Mutational analysis of a minibinder designed against methylmalonyl-CoA epimerase

The target was methylmalonyl-CoA epimerase: MVPKHLLIAIDHVGIAVPDLDDALEFYADTFGLHSIHEEVNEEQGVREAMLAVGDSGQCIQLLAPLNADSTIAKFLVRNGQGIQQLAYRVTDIDAVSATLRERGVRLLYDAAKRGTSDSRVNFVHPKDAGGVLVELVEPAAAQ

The starting 64-residue minibinder was: MLDLDDFELVFFLDTNGEWVAIWLEDKNGNTVAELTPAEIEKYGPFSSADFDKVKELLVEKLEK

Folding the sequences together gives this model.
């Protein structure tokens, strides 16, 4: 079992949407959730927005295609609109990863990768997480 | 020779929209071939332009 003190919060939920502007309007009008950060990945043809939920830094991440050739467009054709990933915030990704591996849970990377804002990330194989891509996020040290 | 239309390519994306888990399913939903994390790192990153090539790579793994 992963020790309780290592798995500290949901960091974000990633949601694939067909049009980012429509989704931003929907989340603002329906839930009062507003973008705090937007980003474009031109290489992959993805536009994203982070919507803060409450005051704890937890977010809804919206992922939309820039064009029909984008990786998100392919995802939407196959899977439809919906949750694309779930991210857990962890205090020690190496310890969490080791515990999961000892239990036979597959991680996608042998070692944590660099994520946004100098975070460290790894992923649980979706077949071992009930068909959901689970991300593990260790935030950068506040110092 | 296996027919590509008998299989479905399944994939998942990271926060940057890059492919991080990739496998092939048959018509019954069984995983019949998968790219390892090492193969994804070696031959990737993949994009939507690579969809057909990735499917062919997985069918070749299955035919072995």
């Amino acid at each position: 079992m992963v020790p309780k003190h290592l798995l500290i919060a949901i960091d974000h939920v990633g949601i694939a949407v067909p049009d980012l502007d429509d989704a931003l309007e929907f989340y603002a009008d329906t839930f009062g959730l507003h973008s705090i950060h937007e980003e474009v990945n031109e290489e992959q043809g993805v536009r994203e927005a982070m919507l803060a939920v409450g005051d704890s830094g937890q977010c809804i991440q919206l992922l939309a295609p820039l064009n029909a050739d984008s990786t998100i467009a392919k995802f939407l054709v196959r899977n439809g609109q919906g949750i694309q990933q779930l991210a857990y915030r962890v205090t020690d990704i190496d310890a969490v990863s080791a515990t999961l591996r000892e239990r036979g849970v597959r991680l996608l990377y042998d070692a944590a990768k660099r994520g946004t804002s100098d975070s460290r990330v790894n992923f649980v194989h979706p077949k071992d997480a009930g068909g959901v891509l689970v991300e593990l996020v260790e935030p950068a040290a506040a110092q | 020779m296996l027919d590509l239309d008998d299989f479905e390519l399944v994939f998942f994306l990271d926060t940057n929209g890059e492919w991080v888990a990739i496998w092939l399913e048959d018509k019954n939903g069984n995983t019949v071939a998968e790219l390892t994390p090492a193969e994804i790192e070696k031959y990737g990153p993949f994009s939507s332009a690579d969809f057909d090539k990735v499917k062919e790579l997985l069918v070749e793994k299955l035919e072995k």

All structures and outcomes below are computational predictions, and none was tested by experiment.

Design 1 carried Phe12Ile + Gly17Gln + Val20Arg. On the binder's first two strands, Phe12 had contacted target Pro126 and Leu133, Val20 target Leu108 and Leu133, and the Gly17 backbone target Thr71. The combination was predicted to weaken binding. No reliable complex emerged, possibly because arginine brought a charge onto a hydrophobic patch.

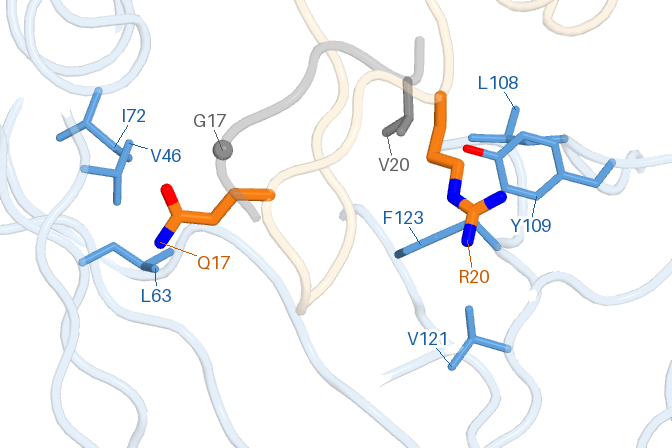
Val20Arg + Gly17Gln overlaid on the earlier pose near target Leu108 and Phe123, with old side chains gray, new ones orange and target residues blue. Dashes in these pictures mark polar contacts in a single prediction; only those that persist from model to model count as bonds in the text.

Design 2 introduced Trp23Val + Ser47Thr + Phe51Trp. Trp23 had covered target His125, Pro126 and Lys127, Ser47 had grazed the surface, and Phe51 had rested against target Lys74. These mutations were predicted to impair binding. The pose was uncertain, but valine probably could not replace the broad indole ring.

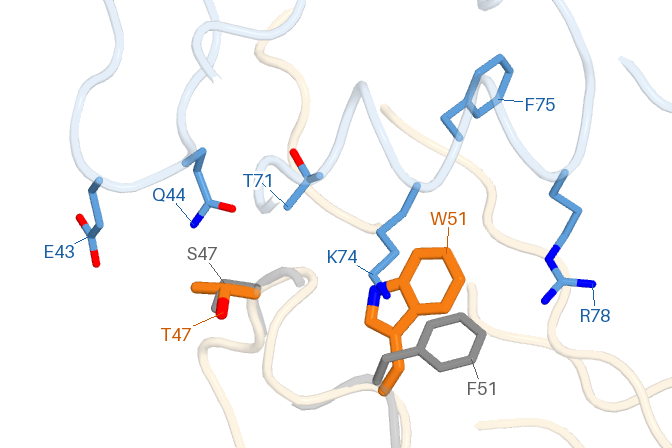
Phe51Trp + Ser47Thr overlaid on the earlier pose near target Gln44 and Lys74.

In design 3, Glu25His + Ser48Tyr replaced a glutamate paired with target Lys127 and a loop serine contacting target Asp69, Ser70 and Lys74. Binding was predicted to weaken. The binder could not be placed reliably, perhaps reflecting the lost salt bridge.

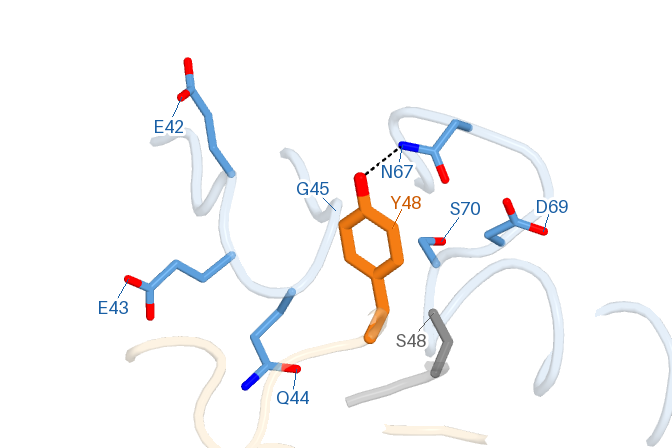
Ser48Tyr beside target Gln44, Asn67 and Asp69.

Design 4, Trp23Asp + Glu34Asp, altered two strand residues that contacted target His125, the glutamate through a hydrogen bond. The pair was predicted to impair binding and gave no dependable pose. Aspartate may have been too short to preserve either interaction.

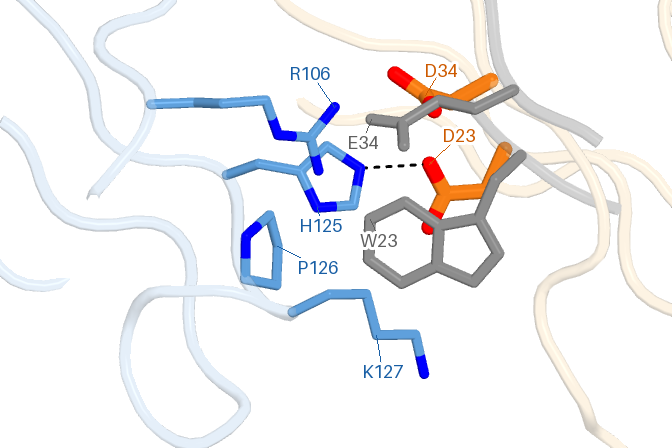
Glu34Asp + Trp23Asp near target His125, Pro126 and Lys127.

Design 5 combined Ala21Leu + Ser48Tyr, pairing the same loop mutation with one at a strand alanine that touched target Pro126. It was predicted to strengthen binding and replaced the starting sequence as the current lead. Leu21 additionally reached target Leu108 and His125. Tyr48 spread across target Glu43, Gln44, Gly45, Asp69 and Ser70 and hydrogen-bonded to Asn67. Both larger side chains plausibly filled unused space, and the contrast with design 3 cast suspicion on Glu25His.

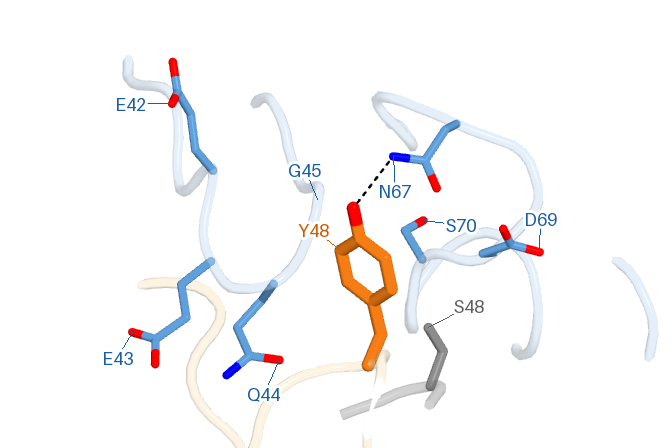
Ser48Tyr among target Glu43, Gln44, Asn67 and Ser70.

Design 6, Glu18Gly + Glu34Leu, removed side chains that hydrogen-bonded to the target, Glu18 to its Asn41 and Gln44 and Glu34 to its His125. This was predicted to weaken binding greatly. No clear pose remained, perhaps because two polar anchors disappeared together.

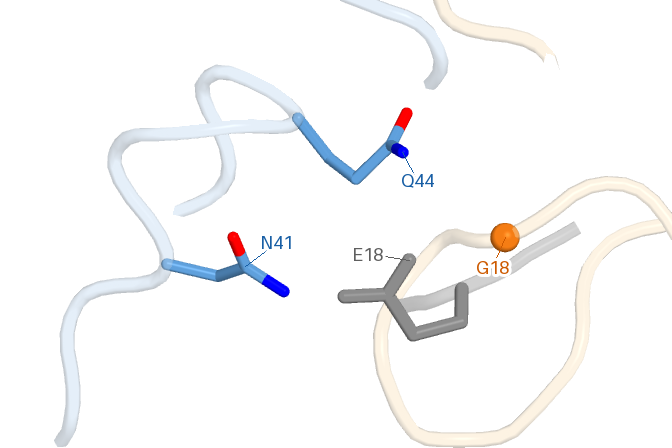
Glu18Gly beside target Asn41 and Gln44.

Design 7 carried Glu34Asn + Pro37Thr + Tyr48Ile + Phe51Tyr. Besides the Glu34 and Tyr48 contacts, it affected those of Pro37 with target Leu108 and Tyr109 and of Phe51 with target Thr71 and Lys74. The set was predicted to impair binding severely, leaving the geometry unresolved. Losing the ring and hydroxyl of Tyr48 was one plausible cause.

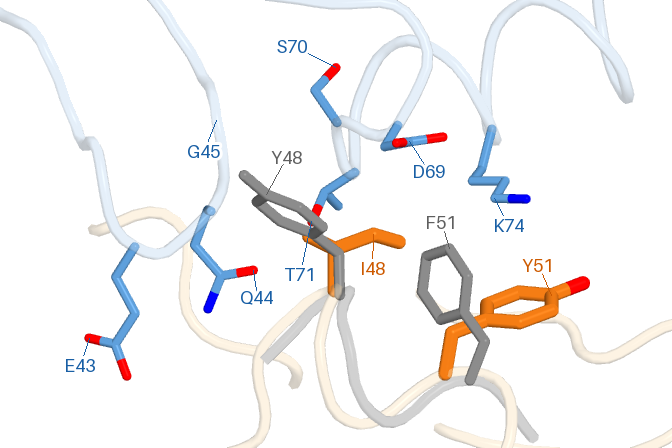
Tyr48Ile + Phe51Tyr near target Gln44, Asp69 and Lys74.

In design 8, Val20Trp + Phe46Asn changed a valine nestled among target Leu108, Tyr109, Phe123 and Leu133, and a loop residue whose backbone bonded to target Gln44. Binding was predicted to weaken sharply. No credible complex formed, and tryptophan may have overfilled the valine's site.

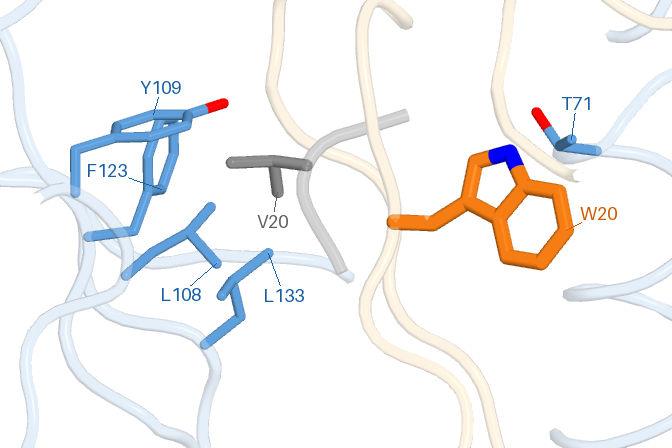
Val20Trp among target Leu108, Tyr109, Phe123 and Leu133.

Design 9, Glu18Arg + Phe46Ile, exchanged two hydrogen-bond partners of target Gln44. It was predicted to impair binding. The pose was undetermined, although the longer, oppositely charged arginine was unlikely to reproduce the glutamate's bonds.

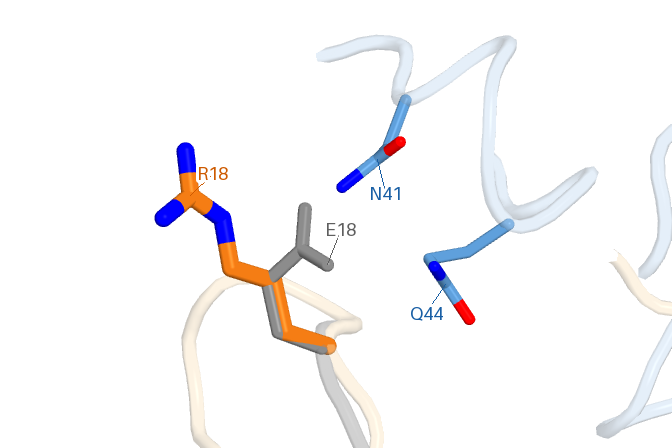
Glu18Arg beside target Asn41 and Gln44.

Design 10 introduced Trp19Ser + Pro37Val + Phe46Arg. Trp19 had hydrogen-bonded to target Gln44 and Thr71, while Pro37 and Phe46 made the contacts described above. Together the mutations were predicted to weaken binding. Without a trustworthy pose, the cause remained unclear.

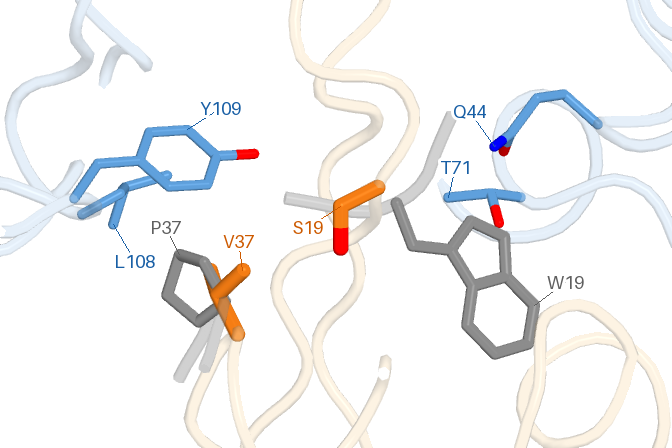
Trp19Ser + Pro37Val near target Gln44, Thr71, Leu108 and Tyr109.

Design 11 comprised Gly17Ile + Ser47Thr + Ala49Lys + Phe51Glu. Gly17 and Ala49 had offered little or no contact, Ser47 had touched target Glu43, and helical Phe51 target Thr71 and Lys74. Predicted to improve binding, this design became the current lead. Ile17 lay against target Asn41, Gln44, Val46 and Glu48, and Glu51 formed a salt bridge with target Lys74. Added packing and charge pairing probably outweighed the loss of binder Glu18's hydrogen bonds.

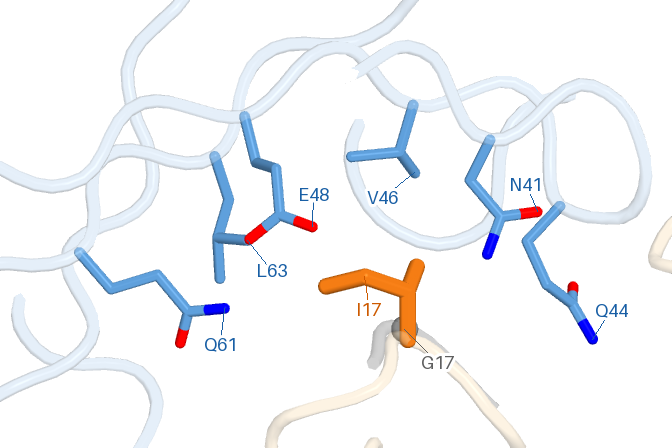
Gly17Ile among target Asn41, Gln44, Val46 and Glu48.

Design 12, Ile17Leu + Trp19Pro, replaced that isoleucine and the tryptophan bonded to target Gln44 and Thr71. Predicted binding was essentially unchanged, and the current lead was retained. Leu17 kept most of the packing, whereas Pro19 only brushed target Gln44, suggesting that the tryptophan was dispensable here.

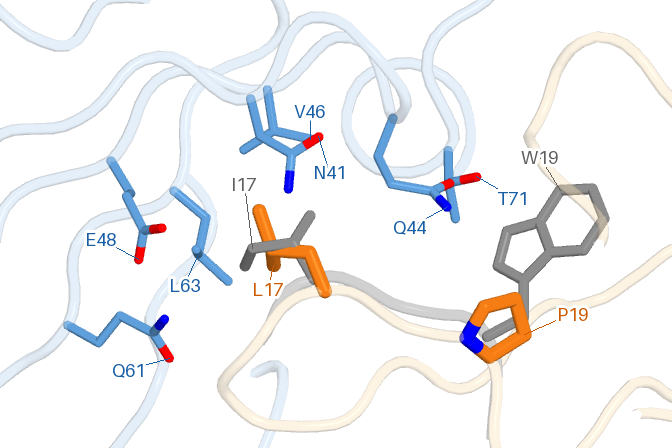
Ile17Leu + Trp19Pro near target Gln44, Val46 and Thr71.

In design 13, Phe12Leu + Val20Asn changed two strand residues on the hydrophobic patch around target Leu133. The pair was predicted to impair binding markedly. No convincing pose was found, consistent with a cost for burying a polar amide while shrinking its aromatic neighbor.

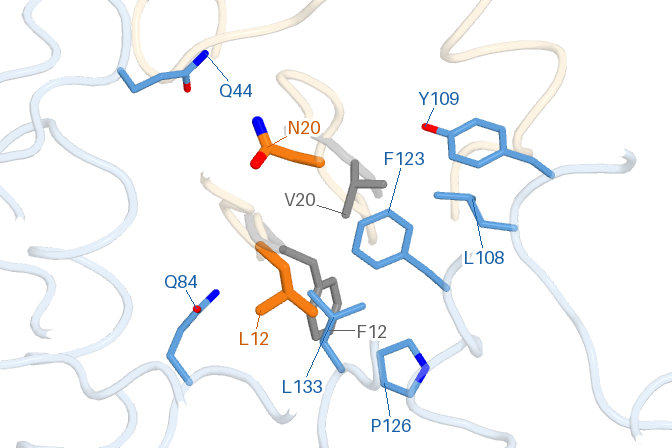
Phe12Leu + Val20Asn near target Leu108, Phe123 and Leu133.

Design 14, Glu18Gly + Thr36Leu, involved a strand and a loop residue, both without stable target contacts at this stage. It was predicted to strengthen binding and became the current lead. Neither new residue made much contact, but binder Leu13 gained packing with target Gln44 and binder Asp14 a hydrogen bond to target Gln85, suggesting an indirect effect. Unlike in design 6, Glu18 had no bonds to lose and Glu34 was preserved.

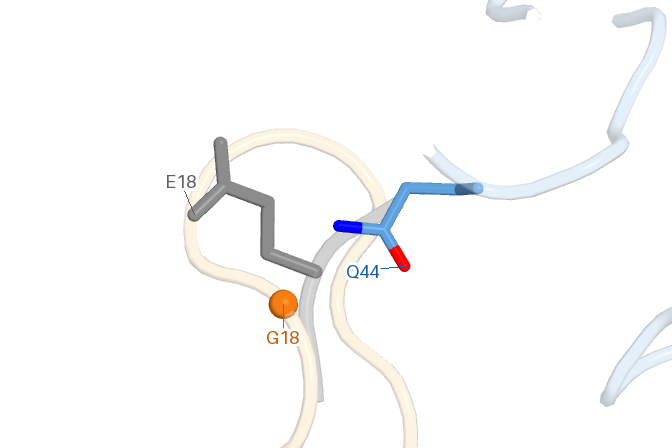
Glu18Gly beside target Gln44.

Design 15 carried Phe11Lys + Thr15Pro + Lys64Gln. Phe11 had touched target Thr71 and Lys74, loop residue Thr15 had hydrogen-bonded to target Asn41, Glu48 and Gln61, and Lys64 had no lasting contact. The mutations were predicted to improve binding and were carried forward. Lys11 still touched target Thr71, while Pro15 kept the backbone bond to target Asn41 and reached Leu63. Proline may have stiffened the loop in a favorable shape, although its effect was not isolated.

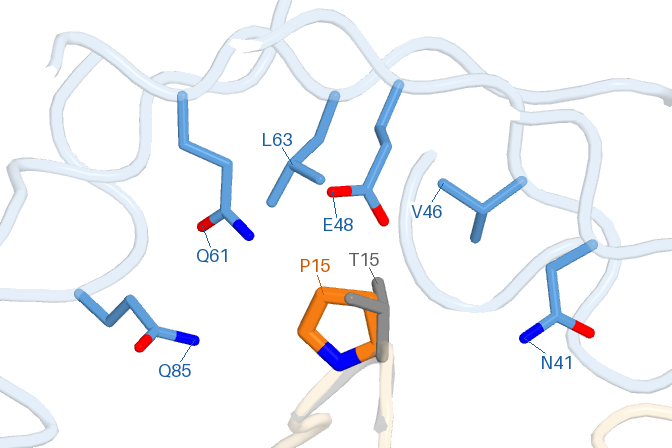
Thr15Pro near target Asn41, Glu48, Gln61 and Leu63.

Design 16, Phe12Leu + Leu21Phe + Glu34Ile, altered strand residues that collectively contacted target Leu108, His125, Pro126 and Leu133. Binding was predicted to weaken. Leu12 kept its partners and Phe21 reached target Phe123, Val124 and Leu133, but Ile34 lost the hydrogen bond to target His125. The added aromatic packing apparently did not compensate.

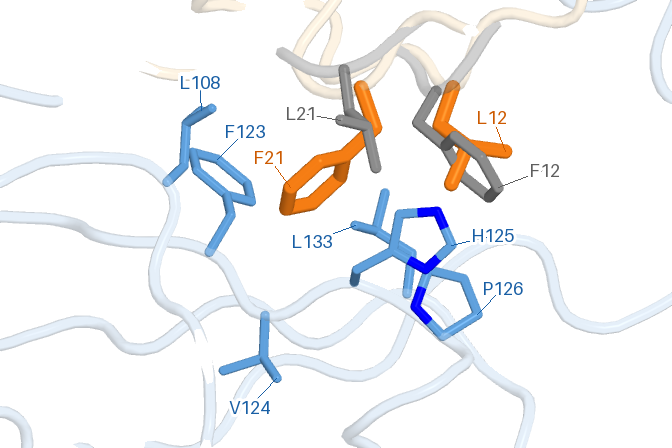
Leu21Phe + Phe12Leu near target Phe123, His125 and Leu133.

In design 17, Pro15Thr + Ile17Gly restored two starting residues. Pro15 had touched target Leu63, and Ile17 by then lay against target Phe123. The reversion was predicted to weaken binding substantially. Thr15 hydrogen-bonded to target His12, Gln85 and Glu135, while Gly17 made scant contact. Nonpolar packing and loop rigidity thus seemed to matter more than extra hydrogen bonds.

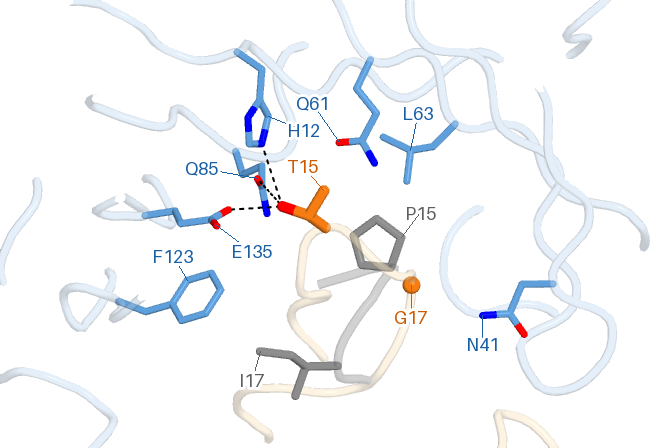
Pro15Thr + Ile17Gly near target His12, Leu63 and Phe123.

Design 18, Lys53Glu + Glu56Lys, swapped charges at second-helix positions lacking persistent target contacts. It was predicted to leave binding about the same and was not adopted. Neither new residue engaged the target, which probably explained the result.

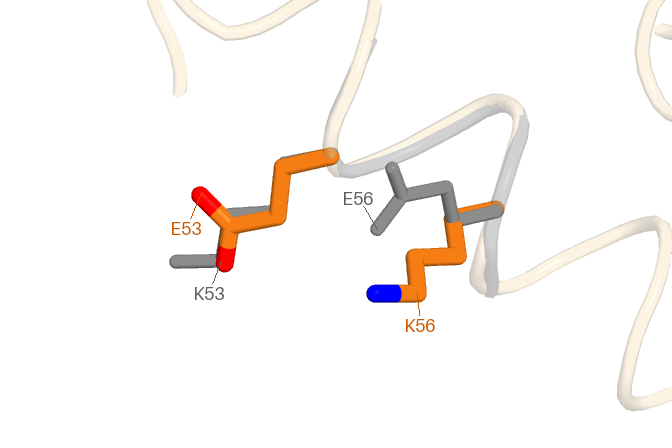
Lys53Glu + Glu56Lys, with no target residue close enough to be drawn.

The best overall was design 15, whose mutations, together with those inherited from designs 5, 11 and 14, were predicted to strengthen binding greatly over the start: MLDLDDFELVKFLDPNIGWVLIWLEDKNGNTVAELLPAEIEKYGPFTYKDEDKVKELLVEKLEQ

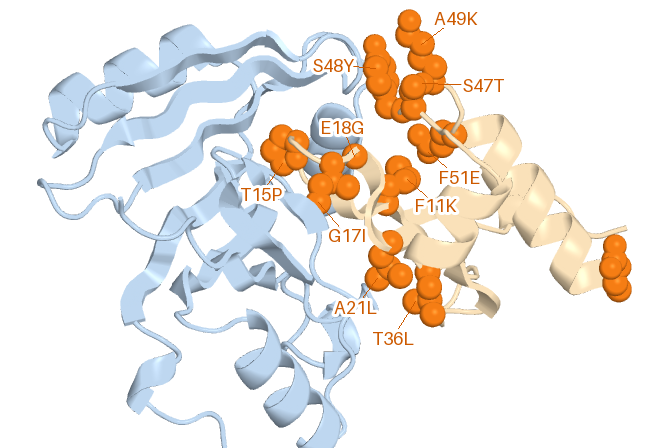
The final complex, with the target pale blue, the binder pale orange and side chains differing from the start as orange spheres.

Overall, the predictions favored nonpolar strand residues against target Leu108, Tyr109, Phe123, Pro126 and Leu133: an aromatic Phe12, a compact Val20, and aliphatic side chains at binder positions 17 and 21, flanked by Pro37. They also favored Pro15 against target Leu63, a broad Trp23 over target His125 and Lys127, and Tyr48 spanning the target loops around Gln44 and Asn67. Binder glutamates complemented polar sites, with Glu34 bonding to target His125, Glu51 to target Lys74, Glu41 to target Lys113, and Glu8 and Glu25 to target Arg78.

The predictions disfavored charged, polar or bulky residues at binder position 20, smaller residues at 12 and 23, replacement of Glu34 or Tyr48, and joint reversion of positions 15 and 17. Because mutations were always made in combination, these position-level preferences remained inferences.